Nanobody replacements against a Flavobacteriaceae glycerophosphoryl diester phosphodiesterase

Target: MNQLDFKPQIYGANFKLIENKTTVDSLRDLNIKLIPWTVNNEEDIKRMIELQVDGIITDYPERVLNLLD

Starting nanobody, numbered sequentially along the chain: QVQLQESGGGLVQAGGSLRLSCAASGSISSINFMGWYRQAPGKEREFVAGIYKDGSIDYADSVKGRFTISRDNAKNTVYLQMNSLKPEDTAVYYCAVADGFMVFLRTGTIELIDYWGQGTQVTVSS

This is the structural model for those sequences.
């Protein structure tokens, strides 16, 4: 039964507004991808990864990849 | 998020000149590229000229020697000086800016984020 299949939505929010994992989990439960912007500082990137956001908008993609490994 | 405001198009006789400008505003962090593309009726959009973050400049062969791209970094504005215009230069000219990357954490996939203006018409009469 696929009567209400939806393409996942992307929510681009200023990363400073994302304060806790409960918010992230609530969006994920609604099938909404959370991809904050613009996250350039490695400390902020680590915090977004720890909060398990779906993606990161950044000027330094290599910093993000390095912190995932 | 980046907003682009284009200006400078219009009607001009062959051999004439026009100067296009495009100002980028909004949540600008690091502009990797600013440039111009054009699309003539019935044709694909094609590259015209661009300036990269390192200051290097590239031109399509069809406009080399006639068009000059420049940038004012303080205003985040790119200009296209178009001289010796020909009827085949007639097109809608689009400003394009590349600013930032989207990194998907589950896959490690990276997408370049680009922004486009609404376009400005340039018409060169013979």
């Amino acid at each position: 039964m696929n009567q209400l299949d939806f393409k996942p939505q992307i929510y681009g929010a200023n990363f400073k507004l994302i304060e806790n994992k409960t918010t992230v989990d609530s969006l994920r439960d609604l099938n909404i991808k959370l991809i904050p912007w613009t996250v350039n500082n490695e400390e902020d990137i680590k915090r977004m990864i720890e909060l398990q956001v779906d993606g990161i908008i950044t000027d330094y993609p290599e910093r993000v990849l390095n912190l995932l490994d | 998020q980046v907003q682009l405001q284009e200006s400078g198009g219009g009607l001009v006789q062959a051999g004439g000149s026009l100067r296009l400008s495009c100002a980028a505003s909004g949540s600008i962090s690091s502009i990797n590229f600013m440039g111009w593309y054009r699309q003539a009726p019935g044709k694909e959009r094609e590259f015209v000229a661009g300036i990269y973050k390192d200051g290097s400049i590239d031109y399509a062969d069809s406009v080399k020697g006639r068009f000059t791209i420049s940038r004012d970094n303080a205003k985040n504005t790119v200009y296209l000086q178009m001289n010796s215009l020909k009827p085949e230069d007639t097109a809608v000219y689009y400003c394009a800016v590349a600013d930032g990357f989207m990194v998907f954490l589950r896959t490690g996939t990276i997408e370049l984020i680009d922004y486009w203006g609404q376009g400005t018409q340039v018409t060169v009469s013979s």

All structures and binding outcomes here are computer predictions, not measurements.

Mutant 1. Changing binder isoleucine 31 to phenylalanine, phenylalanine 101 to tyrosine and methionine 102 to leucine pushes predicted binding upward from the starting design, the initial reference. In CDR3, Tyr101 keeps the backbone hydrogen bond to target Thr58 and the contact with Pro61, but leaves Asp59. Leu102 covers target Ile35 and Ile57 as methionine did, and its less flexible side chain may suit this hydrophobic patch. Position 31, in CDR1, has no lasting contact either way. No replacement can be credited alone, and all three enter the reference.

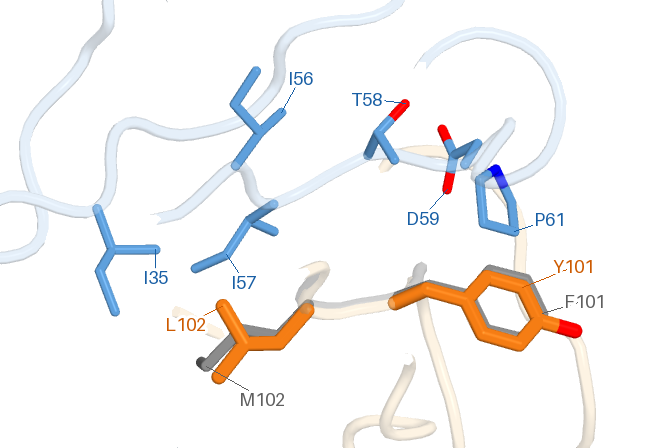
Phenylalanine 101 to tyrosine and methionine 102 to leucine, with old side chains gray, new ones orange, and target residues including Ile35, Ile57, Thr58 and Pro61 blue. In every panel, a dashed line is a polar contact in that particular model; the text follows the consensus of the predictions, so the two can differ.

Mutant 2. With binder serine 27 to leucine, serine 29 to asparagine and leucine 102 to histidine, the predicted hold on the target loosens sharply. No reliable binding position emerges. The serines lay against target Trp37 and just beside Asp59, respectively. A polar imidazole against target Ile35 and Ile57 is a plausible cause, though not an isolated one. The reference stands.

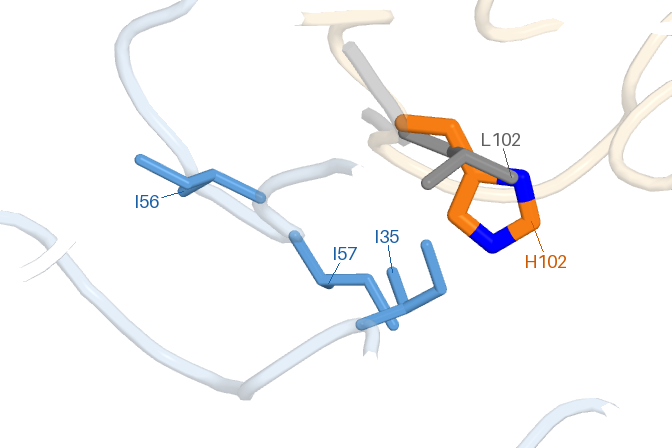
Leucine 102 to histidine, with target Ile35, Ile56 and Ile57.

Mutant 3. Changing binder phenylalanine 104 to glycine and threonine 109 to arginine seems to hurt predicted binding, and neither is kept. The binder shifts. Phe104 only grazed target Ile35, Asp54 and Gly55, and glycine gives up Ile35. Position 109 makes no lasting contact before or after. So small a loss explains little, although glycine may make CDR3 too flexible.

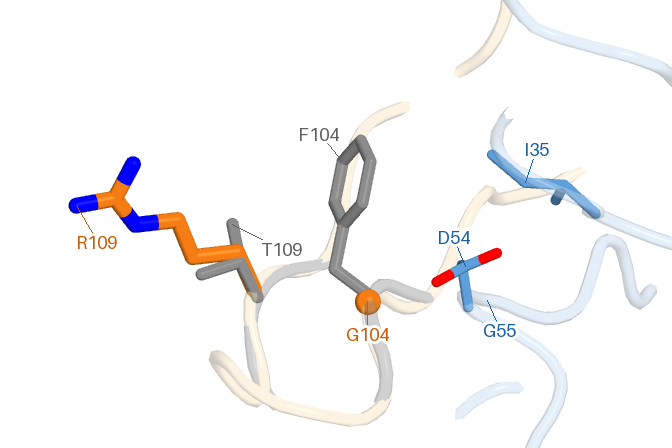
Phenylalanine 104 to glycine and threonine 109 to arginine, with target Ile35, Asp54 and Gly55.

Mutant 4. Against the reference, binder glycine 100 to alanine, glycine 108 to aspartate and isoleucine 110 to arginine compute as strongly negative for binding, and are dropped. The model cannot place the binder with confidence. Ile110 rested on target Pro61 and Leu65, with Gly108 brushing Leu65 and Gly100 brushing Thr58 and Asp59. Two new charges beside a nonpolar helix face probably cost more to strip of water than they return.

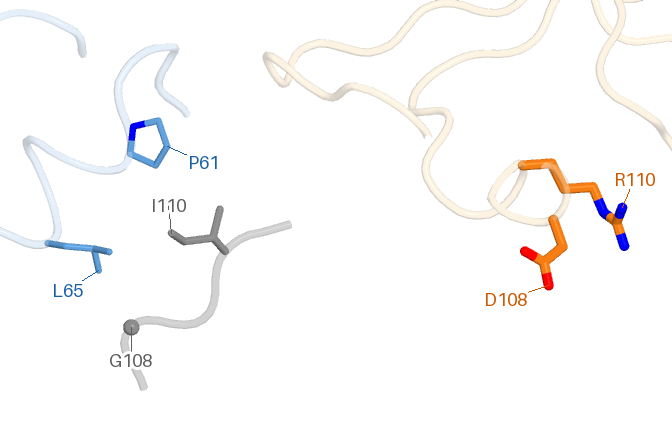
Isoleucine 110 to arginine and glycine 108 to aspartate, overlaid on the reference pose with target Pro61 and Leu65.

Mutant 5. Changing binder valine 103 to tyrosine, glycine 108 to glutamine and tyrosine 115 to valine drives predicted binding steeply downward, so the reference stays. No dependable complex forms. Val103 hydrogen-bonded backbone to backbone with target Ile56 while fitting against Pro61 and Val64. A tyrosine ring may be too large to allow both. Glutamine also adds bulk near target Leu65, while Tyr115 had no regular contact to lose.

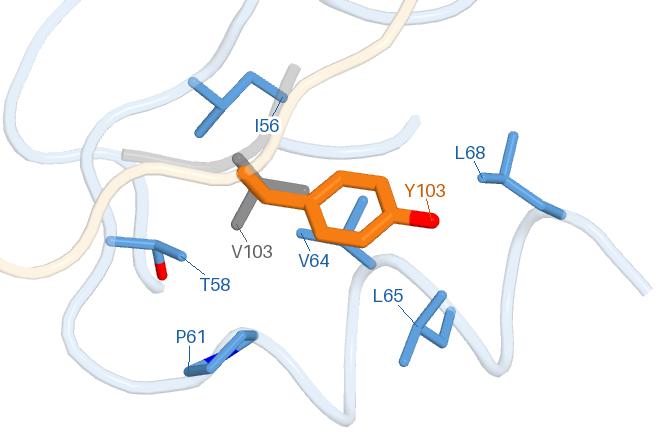
Valine 103 to tyrosine, with target residues including Ile56, Pro61 and Val64.

Mutant 6. With binder glycine 100 to asparagine, leucine 102 to isoleucine and phenylalanine 104 to leucine, the modelled hold weakens greatly, and the set is discarded. The binder's placement becomes uncertain. Positions 100 and 104 touched the target only lightly, whereas Leu102 lay on target Ile35 and Ile57. Isoleucine is just as hydrophobic but branches nearer the backbone, so shape may matter here.

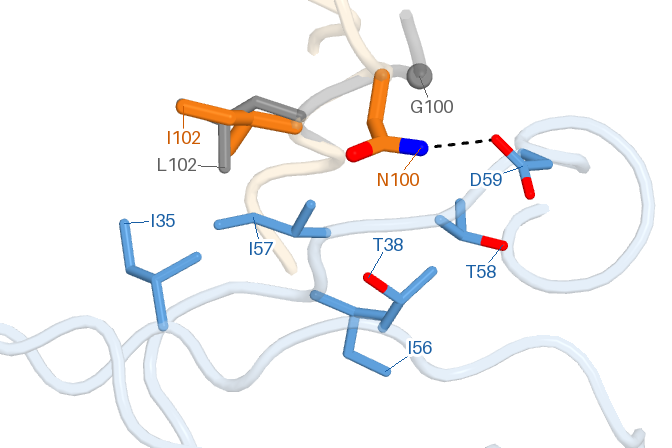
Leucine 102 to isoleucine and glycine 100 to asparagine, with target residues including Ile35, Ile57, Thr58 and Asp59.

Mutant 7. Changing binder serine 27 to arginine, tyrosine 101 to alanine and glycine 108 to serine seems to hurt predicted binding badly, and the reference is retained. No trustworthy pose remains. Alanine could still hydrogen-bond through its backbone to target Thr58, but lacks the ring to cover Pro61. The replacements beside target Trp37 and Leu65 may contribute. Every mutant so far that alters Gly108 has lost its pose, always alongside other replacements.

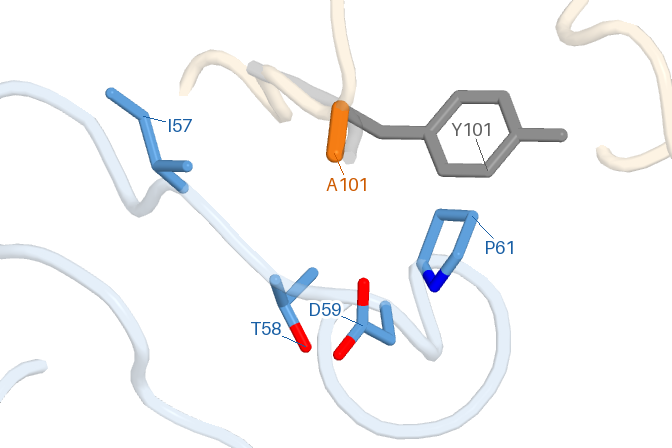
Tyrosine 101 to alanine, with target Ile57, Thr58, Asp59 and Pro61.

Mutant 8. Binder valine 103 to isoleucine, leucine 105 to phenylalanine and tyrosine 115 to glycine give much poorer computed binding than the reference, and are not adopted. The complex is no longer confidently predicted. Leu105 sat in a pocket of target Ile49, Val53, Asp54, Gly55, Ile56 and Leu68, with a backbone hydrogen bond to Asp54. Enlarging both it and Val103 probably pushes CDR3 away from its backbone partners.

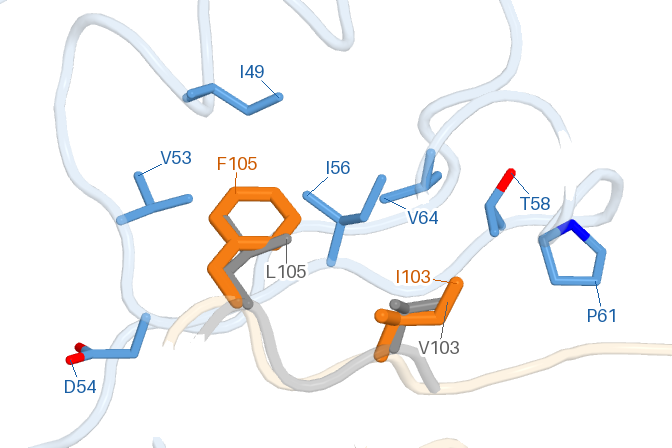
Leucine 105 to phenylalanine and valine 103 to isoleucine, with target residues including Ile49, Val53, Ile56 and Val64.

Mutant 9. Changing binder serine 29 to alanine and serine 30 to glycine leaves predicted binding essentially level, and the reference unchanged. Position 29 loses its faint touch on target Asp59, position 30 has no stable contact either way, and binder Ser27 leaves target Trp37. These CDR1 contacts appear to contribute little.

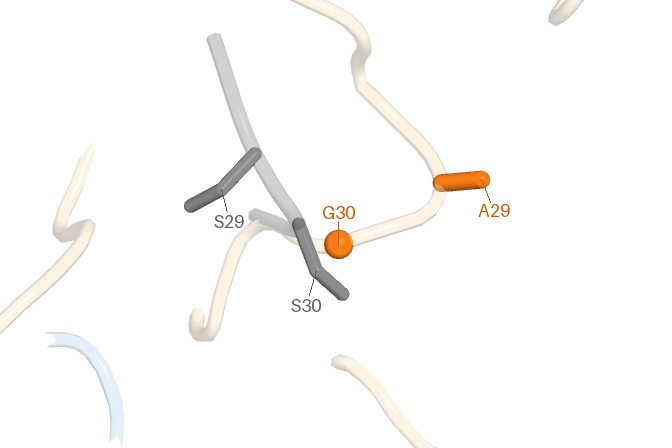
Serine 29 to alanine and serine 30 to glycine, with the old binder overlaid on the new pose and no target residue close enough to draw.

Mutant 10. With binder serine 29 to proline, tyrosine 101 to leucine and leucine 105 to phenylalanine, the predicted hold slackens drastically, and none is kept. The model finds no convincing pose. The ring beside target Pro61 is gone, and phenylalanine again has to fit the pocket between target Ile49 and Leu68. Either could be responsible, as could proline constraining CDR1.

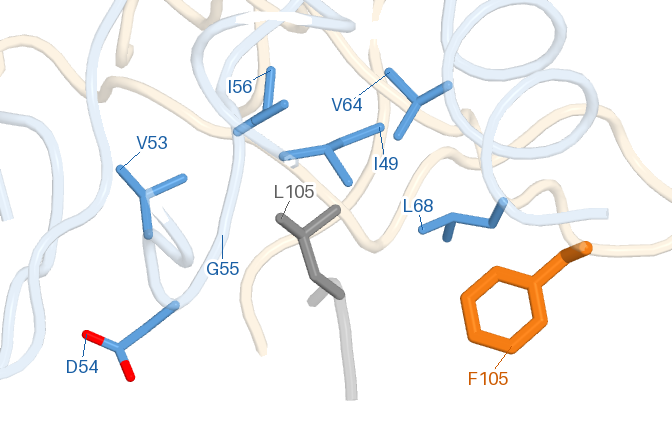
Leucine 105 to phenylalanine, overlaid on the reference pose with target residues including Ile49, Val53, Ile56 and Leu68.

Mutant 11. Changing binder serine 30 to tyrosine and tyrosine 115 to valine seems to harm predicted binding, so the reference stays. Neither position holds a steady contact before or after, which leaves the cause unclear. Binder Gln1 and Ser27 leave target Trp37, while Tyr101 regains target Asp59. A pose survives with Val115, suggesting that valine alone did not undo mutant 5.

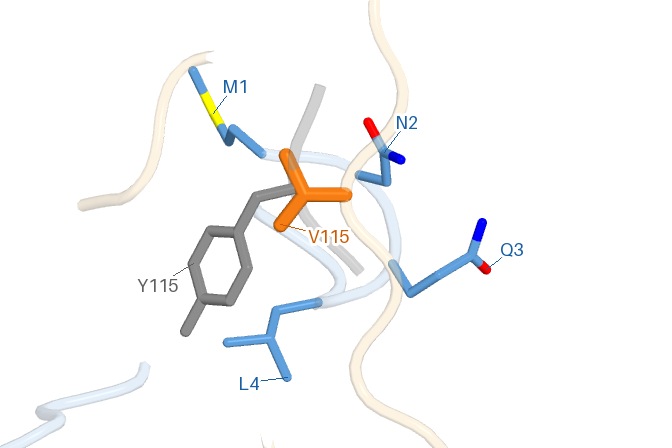
Tyrosine 115 to valine, with target Met1, Asn2, Gln3 and Leu4.

Mutant 12. Relative to the reference, binder tyrosine 101 to asparagine and leucine 102 to valine compute as heavily unfavorable for binding, and are set aside. No reliable placement is found. Asparagine offers little nonpolar surface to target Pro61, and valine has less reach toward Ile35 and Ile57. Two neighboring anchors probably weaken together.

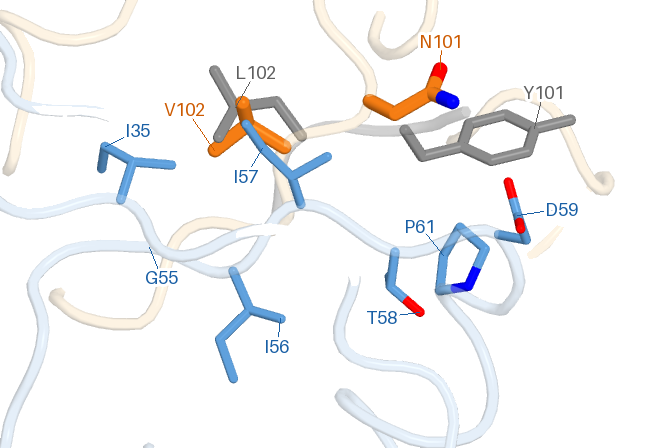
Tyrosine 101 to asparagine and leucine 102 to valine, with target residues including Ile35, Ile57, Thr58 and Pro61.

Mutant 13. Changing binder serine 30 to glycine and glycine 100 to proline pushes predicted binding far upward, and this becomes the reference. The binder shifts, with position 100 now grazing target Pro61 instead of Thr58 and Asp59. Binder Tyr52 in CDR2 gains target Leu65, and Tyr101 settles against target Thr58. The contacts with target Trp37 disappear. Binder Asp99 moves away from the like charge of target Asp59, although binder Arg106 approaches target Arg28. Gly30 makes no lasting contact and brought no gain in mutant 9, so proline is the likelier cause. It may fix CDR3 in a useful shape that alanine and asparagine would not enforce.

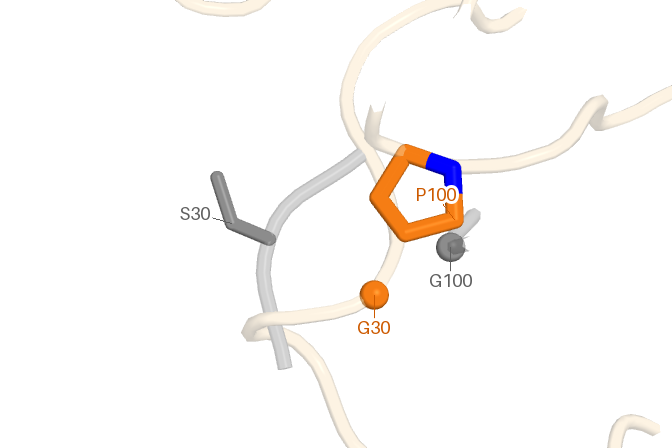
Glycine 100 to proline and serine 30 to glycine, with the old binder overlaid on the new pose and no target residue close enough to draw.

Mutant 14. With binder isoleucine 110 to valine, isoleucine 113 to valine and aspartate 114 to glutamate, the predicted hold tightens, and all three join the reference. In the shifted pose, none of these CDR3 positions steadily touches the target, before or after. Their neighbor Leu112 gains contact with target Asp54, so the effect may come indirectly through loop shape.

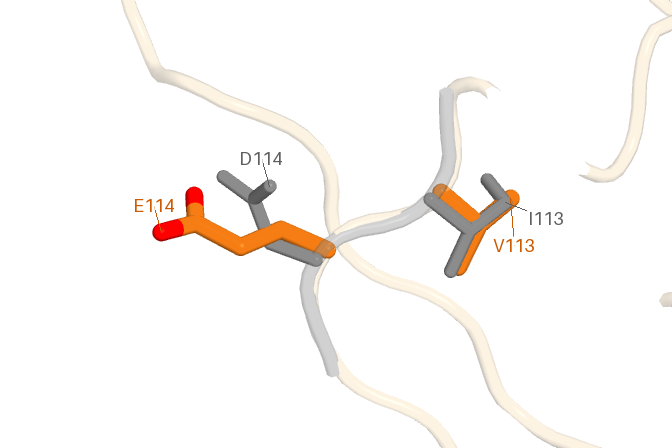
Isoleucine 113 to valine and aspartate 114 to glutamate, with no target residue close enough to draw.

Mutant 15. Changing binder asparagine 32 to aspartate, tyrosine 101 to phenylalanine and leucine 112 to valine seems to damage predicted binding severely, and the reference stands. Asn32 grazed target Pro61, whereas Asp32 puts a negative charge near target Asp59. The shorter Val112 loses target Ile10, Ile35 and Asp54. Phe101 keeps its backbone bond to target Thr58, but its packing moves to Asp59 and Pro61. The binder shifts, and its Tyr52, Ser56 and Val103 all leave target Leu65. New contacts with target Tyr11, Gly12 and Ile57 apparently do not compensate. Repulsion and lost hydrophobic cover are both plausible causes.

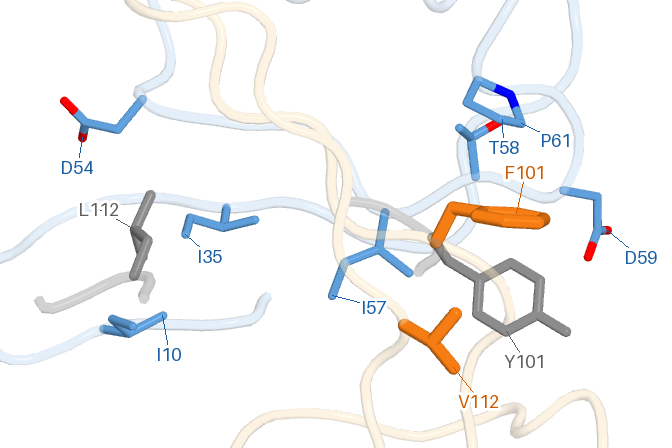
Tyrosine 101 to phenylalanine and leucine 112 to valine, with target residues including Ile10, Ile35, Asp54, Thr58 and Pro61.

Mutant 16. Binder aspartate 54 to serine and serine 56 to lysine compute as roughly flat for binding against the reference, and are not carried forward. In CDR2, Ser54 hydrogen-bonds to target Glu62, which aspartate only brushed. Lys56 keeps the contact with target Leu65 and adds a salt bridge to Asp69. Binder Arg106 loses its packing on target Asp54. The new polar pairs may gain little because water competes for them.

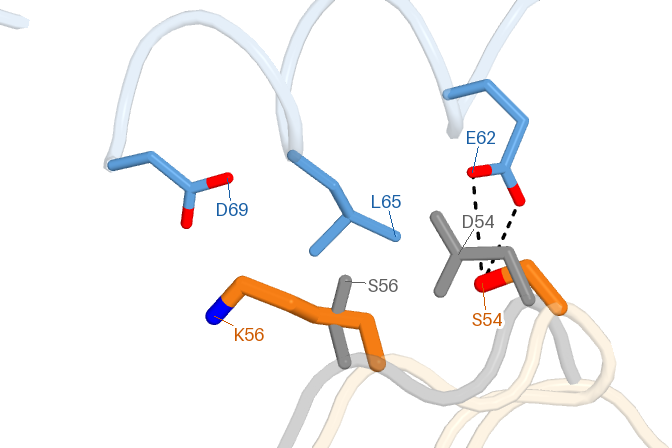
Serine 56 to lysine and aspartate 54 to serine, with target Glu62, Leu65 and Asp69.

Mutant 17. Changing binder tyrosine 52 to leucine and leucine 105 to tyrosine sends predicted binding sharply downward, and neither is kept. The model cannot settle on a pose. Position 52 loses the ring that lay on target Leu65. Tyr105 brings bulk and a hydroxyl to the pocket lined by target Ile49, Val53, Ile56 and Leu68, a likely misfit given both phenylalanine mutants at this position.

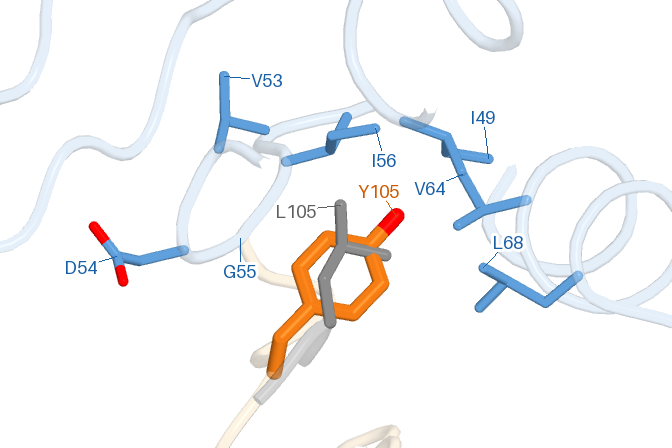
Leucine 105 to tyrosine, with target residues including Ile49, Val53, Ile56 and Leu68.

The best design is mutant 14, which includes the replacements of mutants 1 and 13. It has a confidently modelled interface and is predicted to bind far better than the start.

Its sequence: QVQLQESGGGLVQAGGSLRLSCAASGSISGFNFMGWYRQAPGKEREFVAGIYKDGSIDYADSVKGRFTISRDNAKNTVYLQMNSLKPEDTAVYYCAVADPYLVFLRTGTVELVEYWGQGTQVTVSS

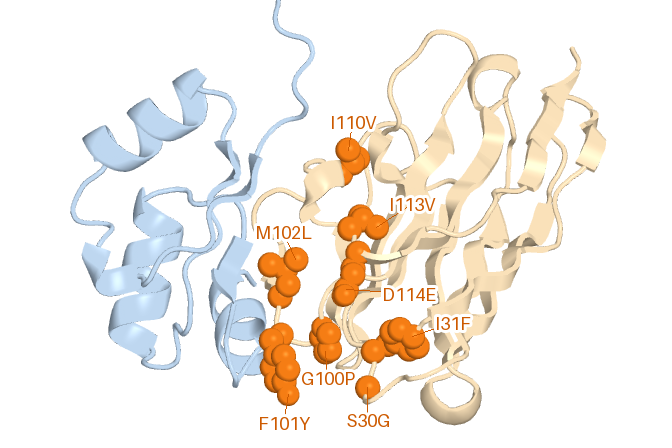
The whole final complex, with the target pale blue, the binder pale orange and side chains that differ from the start as orange spheres.

The predictions favor a CDR3 that pairs its backbone with the target, from binder Tyr101, Val103 and Leu105 to target Thr58, Ile56 and Asp54. Its side chains need closely matched shapes: an aromatic ring at 101, leucine at 102 over target Gly55 and Ile57, valine at 103 against target Pro61, Val64 and Leu65, and leucine at 105 in the pocket between target Ile49 and Leu68. Proline at 100 appears to support this arrangement.

Around that core, binder Leu112 covers target Ile10 and Ile35, while binder Tyr52 and Ser56 rest on target Leu65. Binder Arg106 forms a backbone hydrogen bond and a salt bridge with target Asp54, and binder Thr109 and Glu111 lie against target Lys33. Contacts with target Trp37 appear dispensable, and extra polar pairs from CDR2 bring no predicted gain.

The predictions discourage larger residues at binder positions 103 and 105, loss of the ring at 101, polar or beta-branched residues at 102, replacement of Gly108, a shorter side chain at 112, and added negative charge near target Asp59. Each was tested only alongside other replacements, so these cautions remain inferences.